# Shaping a nanobody against an archaeal LysR regulator

Our target is a LysR family transcriptional regulator from a Theionarchaea archaeon, possibly just one domain of it. The site combines a glutamate-rich helical face, the end of another helix and neighbouring loops.

Here is the target: MKACCKIWLESYDGKFILGEGTAQLLHAIEEKGSLSEAARLREISYAHAWRKIREIEKNLGTKVVKRRRGGKSGGSSFLTGEGKALLEEYEQLKKSVEAALQV

And here is the starting nanobody: QVQLVETGGGLVQPGGSLKLSCAASGSIAVFPRLGWYRQAPGKQRELVATMSGYGDTKSEDSVKGRFTISRDNAKNTVYLQMNSLKPEDTAVYYCNAGLGRLLLLEYWGQGTQVTVSS

Folding the sequences together gives this model.
């Protein structure tokens, strides 16, 4: 049998910030450049993906996703500097914990 | 981008007190480190006091017993209570916050002037 874990980040006053599901959504946004395509890849609705992002932004107090208004190709989405730093923080924590579990 | 804005500086007599405020545009409960720094004319910026995300505080030896860092998470504001002020405390005071456990991002305010005139 292999040991597994679930991890997430909270604010110091206990508000949820980022967990695996939302980390994968942020990764998908970086890969696809589009929130709608990222939501499709994650098999959730666009409205659901947007609500998850907005909740993180409310609890964090800054934007983690920016949208660029579309030209000929339509709009695009990408991570802010804060979004990238938060994702990196999560992934480093995940790697450290998985190494401790010898996974 | 989180914005930090310091207020409360001014001119004060030796032995007087001031309370500096640092208003954040977002939650300060996400920062593993909040701090106050100061820079006197012709000197390097130096650490004055810090607070961990869990609320543990430390003041540097030069101000220990006189300066206390605190916060109000509901107002997203960090404070520096400055008592028994001396002319050598004259400096620009800066608020600082570090994001993430690895402090991958830092935010700085523009500073507020404190002048202690004899």
């Amino acid at each position: 049998m292999k040991a597994c874990c679930k991890i997430w980040l909270e604010s110091y006053d206990g508000k949820f910030i980022l967990g695996e599901g939302t980390a994968q959504l942020l990764h998908a946004i970086e890969e696809k450049g589009s929130l709608s395509e990222a939501a499709r890849l994650r098999e959730i609705s666009y409205a659901h993906a947007w609500r998850k992002i907005r909740e993180i932004e409310k609890n964090l107090g800054t934007k983690v996703v920016k949208r660029r208004r579309g030209g000929k190709s339509g709009g695009s989405s990408f991570l802010t500097g804060e979004g990238k730093a938060l994702l990196e923080e999560y992934e480093q924590l995940k790697k450290s914990v998985e190494a401790a579990l010898q996974v | 981008q989180v914005q930090l804005v310091e207020t409360g500086g001014g001119l004060v007599q030796p032995g007087g007190s001031l309370k500096l405020s640092c208003a954040a545009s977002g939650s300060i409960a996400v920062f593993p480190r909040l701090g106050w720094y100061r820079q006197a004319p012709g000197k390097q910026r130096e650490l004055v006091a810090t607070m961990s995300g869990y609320g543990d505080t430390k003041s540097e030896d030069s101000v220990k017993g006189r300066f206390t860092i605190s916060r109000d998470n509901a107002k997203n504001t960090v404070y520096l209570q400055m008592n028994s002020l001396k002319p050598e405390d004259t400096a620009v005071y800066y608020c600082n916050a570090g994001l993430g456990r690895l402090l991958l991002l830092e935010y700085w305010g523009q500073g507020t002037q404190v002048t202690v005139s004899s």

Numbering runs sequentially along each chain, without an antibody scheme. Every structure and binding effect here is computed rather than measured, and may be mistaken. Each mutant is built on, and compared with, the best binder so far, which we call the working design.

## 1. Phenylalanine in place of Leu102

With phenylalanine at this CDR3 position, predicted binding is improved. Leucine rests against the target's Gln92, while the ring reaches Glu89 too, and its broader face probably suits those long side chains. The binder's Leu103 and Leu105 also pick up target Lys84 and Gly81, respectively. This becomes the working design.

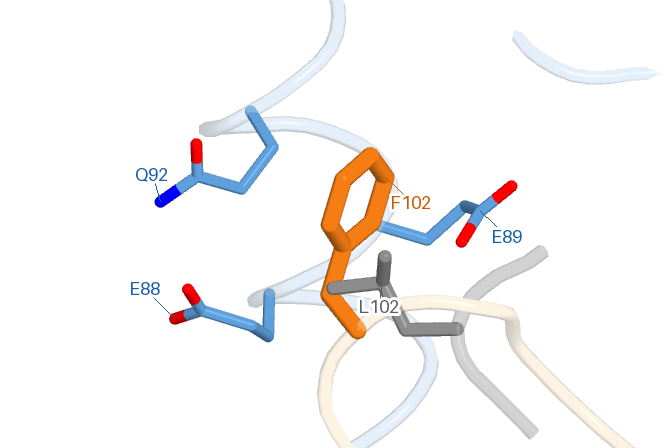
Phenylalanine (orange) in place of Leu102 (gray) near target Glu88, Glu89 and Gln92 (blue), with the old binder laid onto the new pose. The close-ups each come from a single predicted structure, whose polar contacts are dashed; some don't hold up in repeat predictions, and the text doesn't count them.

## 2. Methionine in place of Pro32, histidine in place of Tyr107

This mutant comes out far behind in the prediction. In the working design, CDR1's Pro32 lies against target Tyr12, and CDR3's Tyr107 touches and hydrogen-bonds to target Glu82. The mutant cannot be placed reliably, so we cannot see which substitution is responsible.

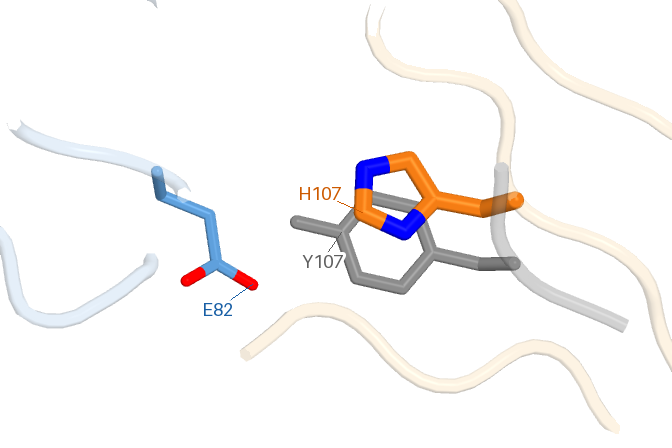
Histidine in place of Tyr107, with target Glu82.

## 3. Tyrosine in place of Phe31, asparagine in place of Phe102

Together these make a poorer predicted binder. Either ring at 31 only grazes target Tyr12. Asparagine gives up the packing against target Glu89 and Gln92, and the binder's Leu103 loses its helix contacts. A small polar group may cover this surface poorly, though neither substitution is isolated.

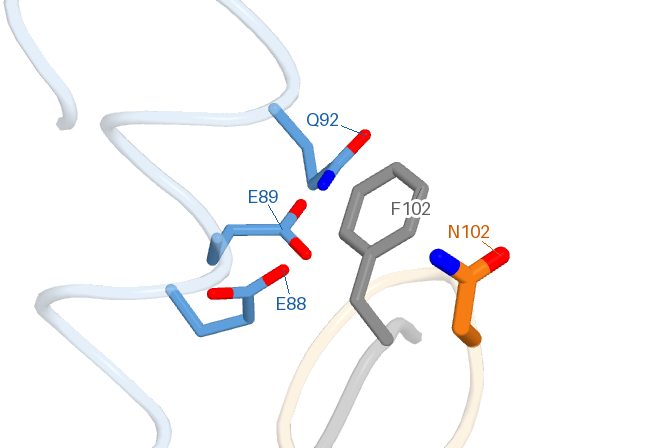
Asparagine in place of Phe102, beside target Glu88, Glu89 and Gln92.

## 4. Leucine in place of Val30, methionine in place of Pro32

Predicted binding is essentially unchanged, and the working design stays. Leucine keeps valine's contact with target Leu60 and adds Ser11, Ile17 and Asn59, but losses elsewhere include the salt bridge from binder Arg101 to target Glu89. Methionine still meets target Tyr12. Its tolerance here hints that histidine at 107 is the trouble in mutant 2.

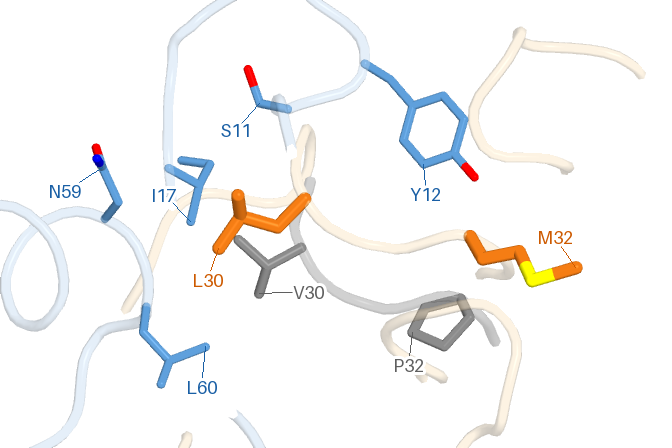
Leucine in place of Val30 and methionine in place of Pro32, with target Ser11, Tyr12, Ile17, Asn59 and Leu60.

## 5. Arginine in place of Gly26

This CDR1 substitution is predicted to be severely damaging. Glycine only brushes target Leu60 and Gly61, and the mutant yields no trustworthy complex. Perhaps the loop needs glycine's flexibility or lacks room for arginine.

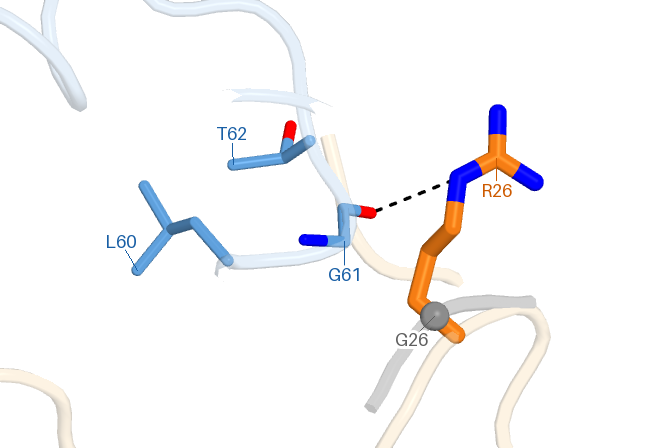
Arginine in place of Gly26, near target Leu60, Gly61 and Thr62.

## 6. Glycine in place of Arg101

Predicted binding is reduced. The backbone hydrogen bond to target Glu89 survives, but arginine's packing and salt bridge with that residue disappear. Since mutant 4 loses the bridge at no net cost, lost packing or a floppier CDR3 may matter more than charge.

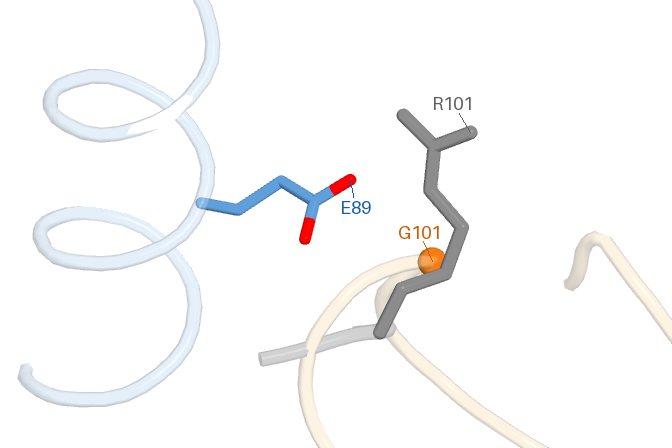
Glycine in place of Arg101, with target Glu89.

## 7. Valine in place of Phe31

Valine comes out behind in the prediction. Neither side chain does more than skim target Tyr12, yet binder Pro32 now loses its packing there, while Val30 gains target Ser11. Phenylalanine may act indirectly, by holding CDR1 in shape.

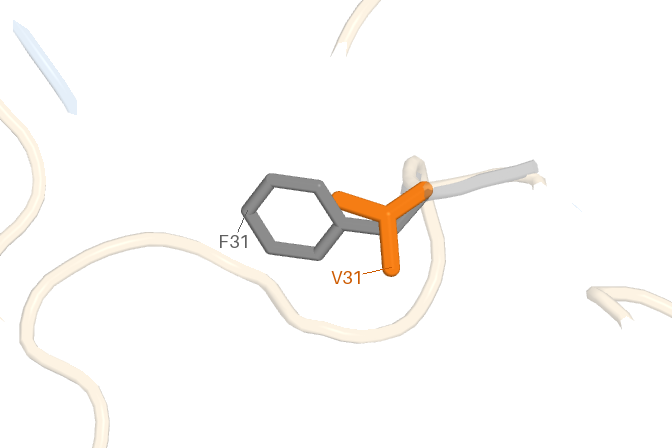
Valine in place of Phe31, with no target residue close enough to draw.

## 8. Lysine in place of Ala29, tyrosine in place of Leu105

The pair is predicted to be damaging. Lysine keeps alanine's contacts and adds a salt bridge to target Asp13; tyrosine, like leucine, covers target Gly81, Glu82 and Ala85. Binder Val2 and Leu103 lose some packing, but the contacts offer no clear explanation.

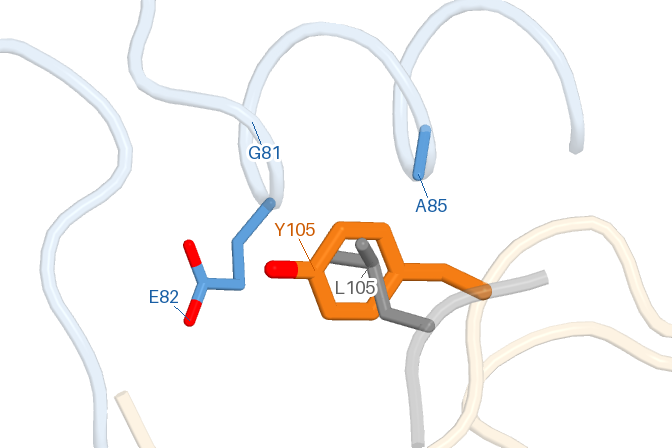
Tyrosine in place of Leu105, against target Gly81, Glu82 and Ala85.

## 9. Threonine in place of Pro32, phenylalanine in place of Gly100

This mutant is a far better predicted binder. Threonine sits against target Tyr12, as proline does. Glycine scarcely reaches target Glu89, whereas phenylalanine contacts Leu60, Ala85, Leu86 and Glu89. Burying this largely nonpolar patch between helices is a plausible explanation, although the pair does not separate the effects. Both substitutions join the working design.

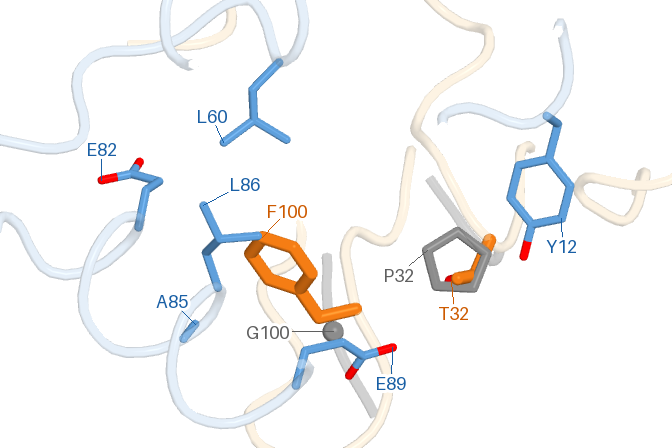
Phenylalanine in place of Gly100 and threonine in place of Pro32, with target Tyr12, Leu60, Ala85, Leu86 and Glu89.

## 10. Leucine in place of Phe102

Returning to leucine reduces predicted binding. It retains the contacts with target Glu89 and Gln92 and adds Leu93. However, binder Phe100 loses target Leu60, and binder Leu105 loses Ala85. The ring at 102 may help seat the rest of the loop.

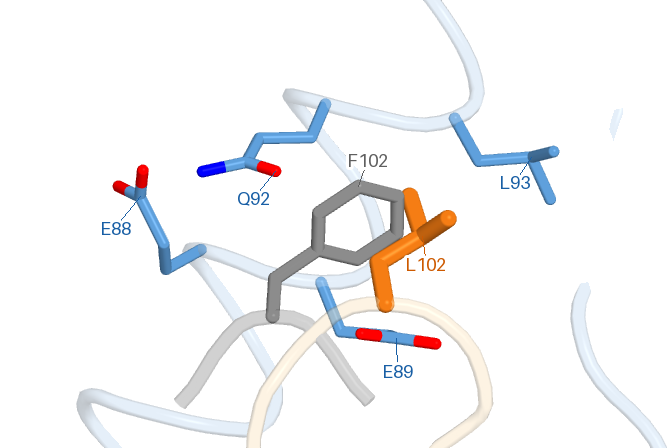
Leucine in place of Phe102, with target Glu88, Glu89, Gln92 and Leu93.

## 11. Arginine in place of Phe102, alanine in place of Leu103

Here we get a poorer predicted binder. Arginine adds a salt bridge to target Glu89, and alanine still touches target Ala85 and Glu88, but Phe100 again parts from target Leu60. Matching the helix's charge apparently fails to make up for altered packing.

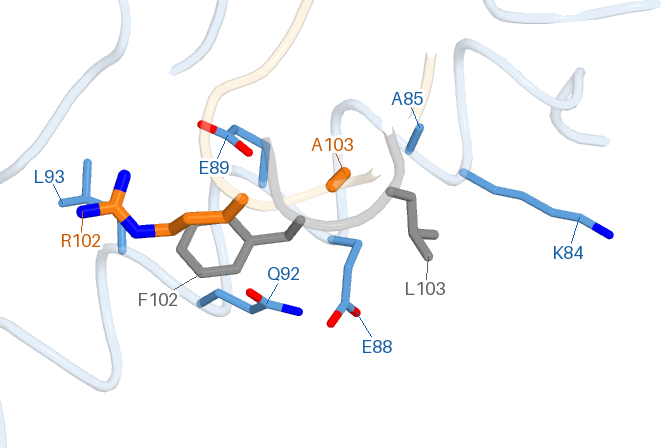
Arginine in place of Phe102 and alanine in place of Leu103, along target Ala85, Glu88, Glu89, Gln92 and Leu93.

## 12. Glutamate in place of Phe100

Predicted binding is sharply reduced. Glutamate lacks the ring's contacts with target Leu60 and Leu86 and brings negative charge close to Glu89. Lost hydrophobic burial and repulsion probably both contribute.

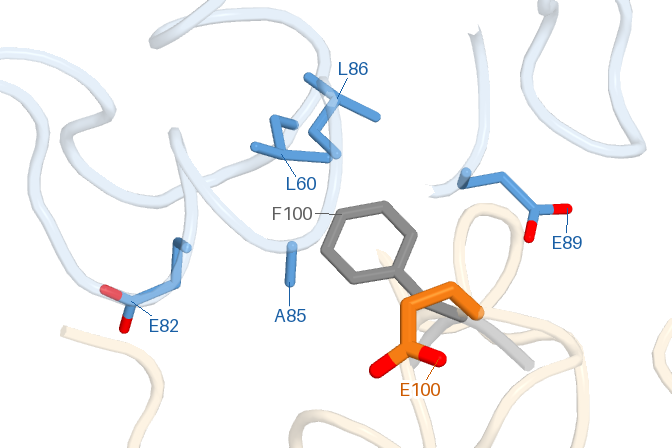
Glutamate in place of Phe100, among target Leu60, Glu82, Ala85, Leu86 and Glu89.

## 13. Tyrosine in place of Phe100, histidine in place of Phe102

The prediction puts this pair far behind. Tyrosine hydrogen-bonds to the target backbone at Glu82 and Leu86 but loses Leu60. Histidine keeps the packing on target Glu89 and Gln92 and hydrogen-bonds to Glu89. These bonds may not repay the cost of taking polar groups out of water.

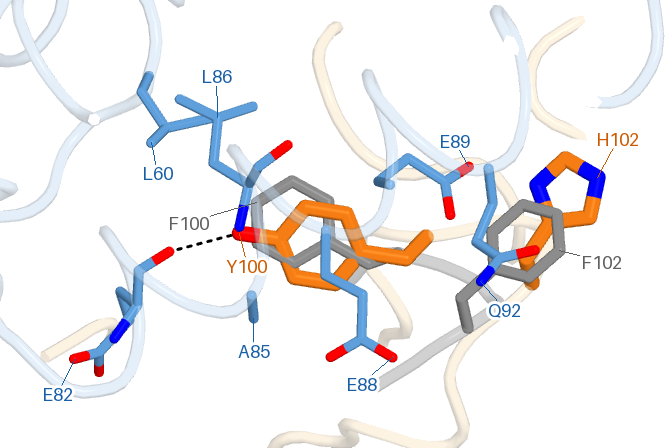
Tyrosine in place of Phe100 and histidine in place of Phe102, with target Leu60, Glu82, Leu86, Glu89 and Gln92.

## 14. Arginine in place of Gly53, asparagine in place of Tyr107

These substitutions are predicted to be highly damaging. Beforehand, CDR2's Gly53 lies at the fringe of target Tyr12, and Tyr107 hydrogen-bonds to target Glu82. No dependable arrangement emerges afterwards, so crowding at 53 and loss of that bond remain guesses.

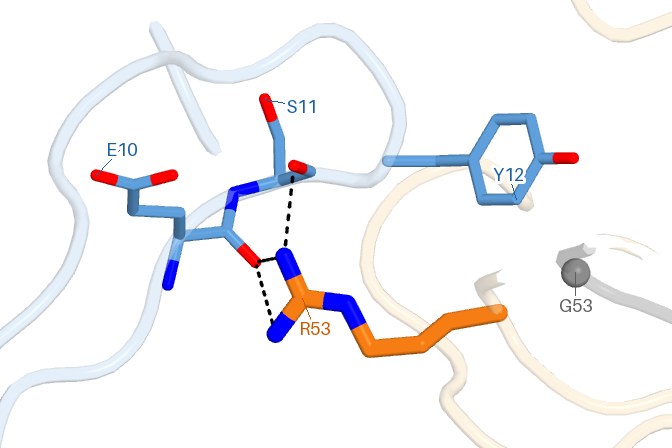
Arginine in place of Gly53, near target Glu10, Ser11 and Tyr12.

## 15. Methionine in place of Phe100

Methionine makes a much poorer predicted binder. It still meets target Ala85, Leu86 and Glu89 but misses Leu60, and binder Leu105 slips off Ala85. Hydrophobicity alone seems insufficient; a flat, rigid ring probably spans this patch better than a flexible chain.

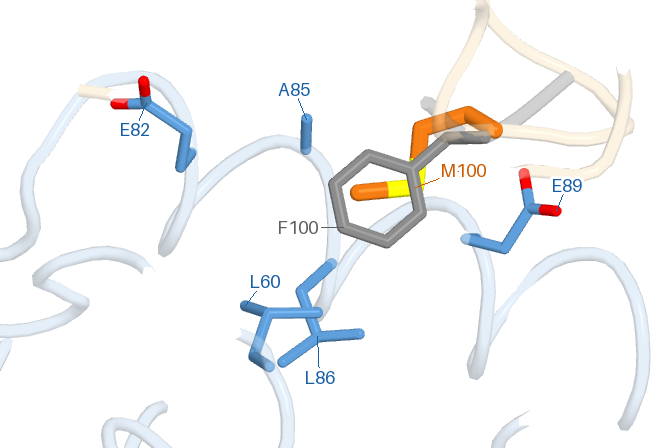
Methionine in place of Phe100, among target Leu60, Glu82, Ala85, Leu86 and Glu89.

## 16. Phenylalanine in place of both Leu99 and Leu103

Predicted binding is greatly reduced. The rings keep the leucines' target partners, Leu60 for position 99 and Ala85 and Glu88 for 103. Phe100, though, loses target Leu60, which suggests that bulkier neighbours displace it.

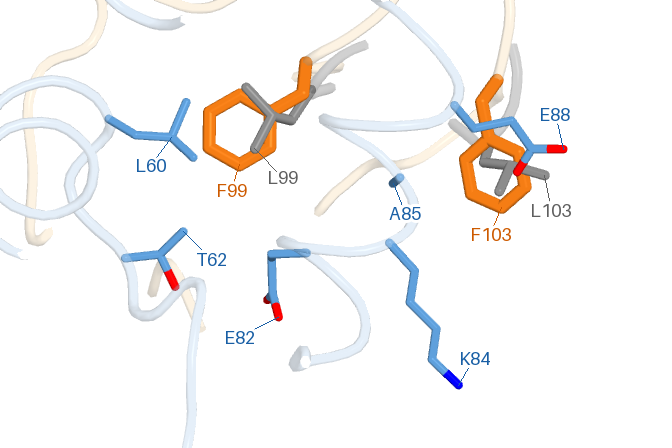
Phenylalanine in place of Leu99 and Leu103, with target Leu60, Thr62, Glu82, Lys84, Ala85 and Glu88.

## 17. Asparagine in place of Gly53, isoleucine in place of Leu103

This mutant falls far behind in the prediction. Gly53 has only a glancing contact with target Tyr12, while Leu103 rests on target Ala85 and Glu88. The new complex is too uncertain to explain the result. Gly53 also changes in mutant 14, making it a suspect, but it is never varied alone.

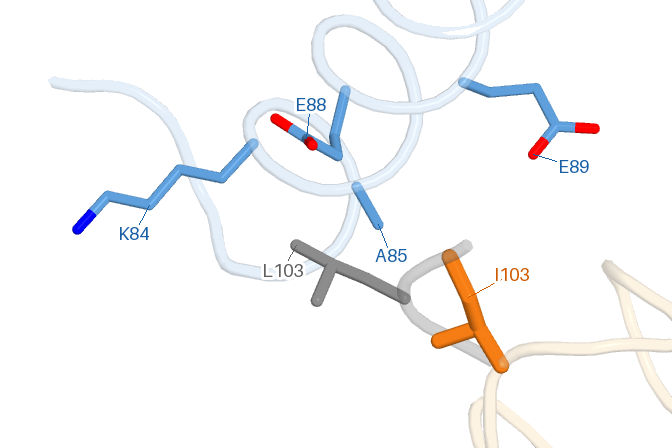
Isoleucine in place of Leu103, laid onto the earlier design's pose, with target Lys84, Ala85, Glu88 and Glu89.

## What this target wants from a binder

The best design is mutant 9, a far better predicted binder than the start, carrying Thr32, Phe100 and Phe102.

Its sequence is: QVQLVETGGGLVQPGGSLKLSCAASGSIAVFTRLGWYRQAPGKQRELVATMSGYGDTKSEDSVKGRFTISRDNAKNTVYLQMNSLKPEDTAVYYCNAGLFRFLLLEYWGQGTQVTVSS

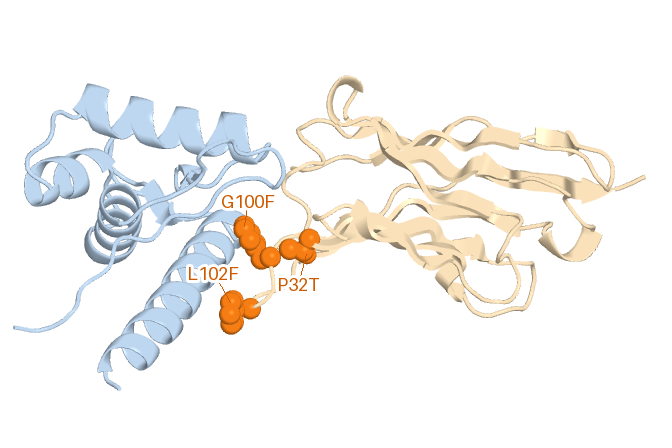
The final complex, with the target pale blue, the binder pale orange and side chains that differ from the start as orange spheres.

The predictions favor a hydrophobic CDR3, despite the target's acidic helix. Above all, they favor phenylalanine at 100, spanning target Leu60, Ala85, Leu86 and Glu89, and then phenylalanine at 102, over Glu89 and Gln92. Arginine is preferred to glycine between them. Binder Leu103 and Leu105 line the helix and Tyr107 hydrogen-bonds to target Glu82, although these positions are only varied alongside others. In CDR1, the predictions favor keeping Gly26 and Phe31, while 30 and 32 appear more accommodating.

They disfavor charge or a flexible chain at 100 and, less certainly, polar groups at 102, extra bulk at 99 and 103, and replacing Gly53. Added salt bridges and hydrogen bonds are no guarantee of progress here: every mutant that breaks the contact between binder position 100 and target Leu60 comes out behind in the prediction.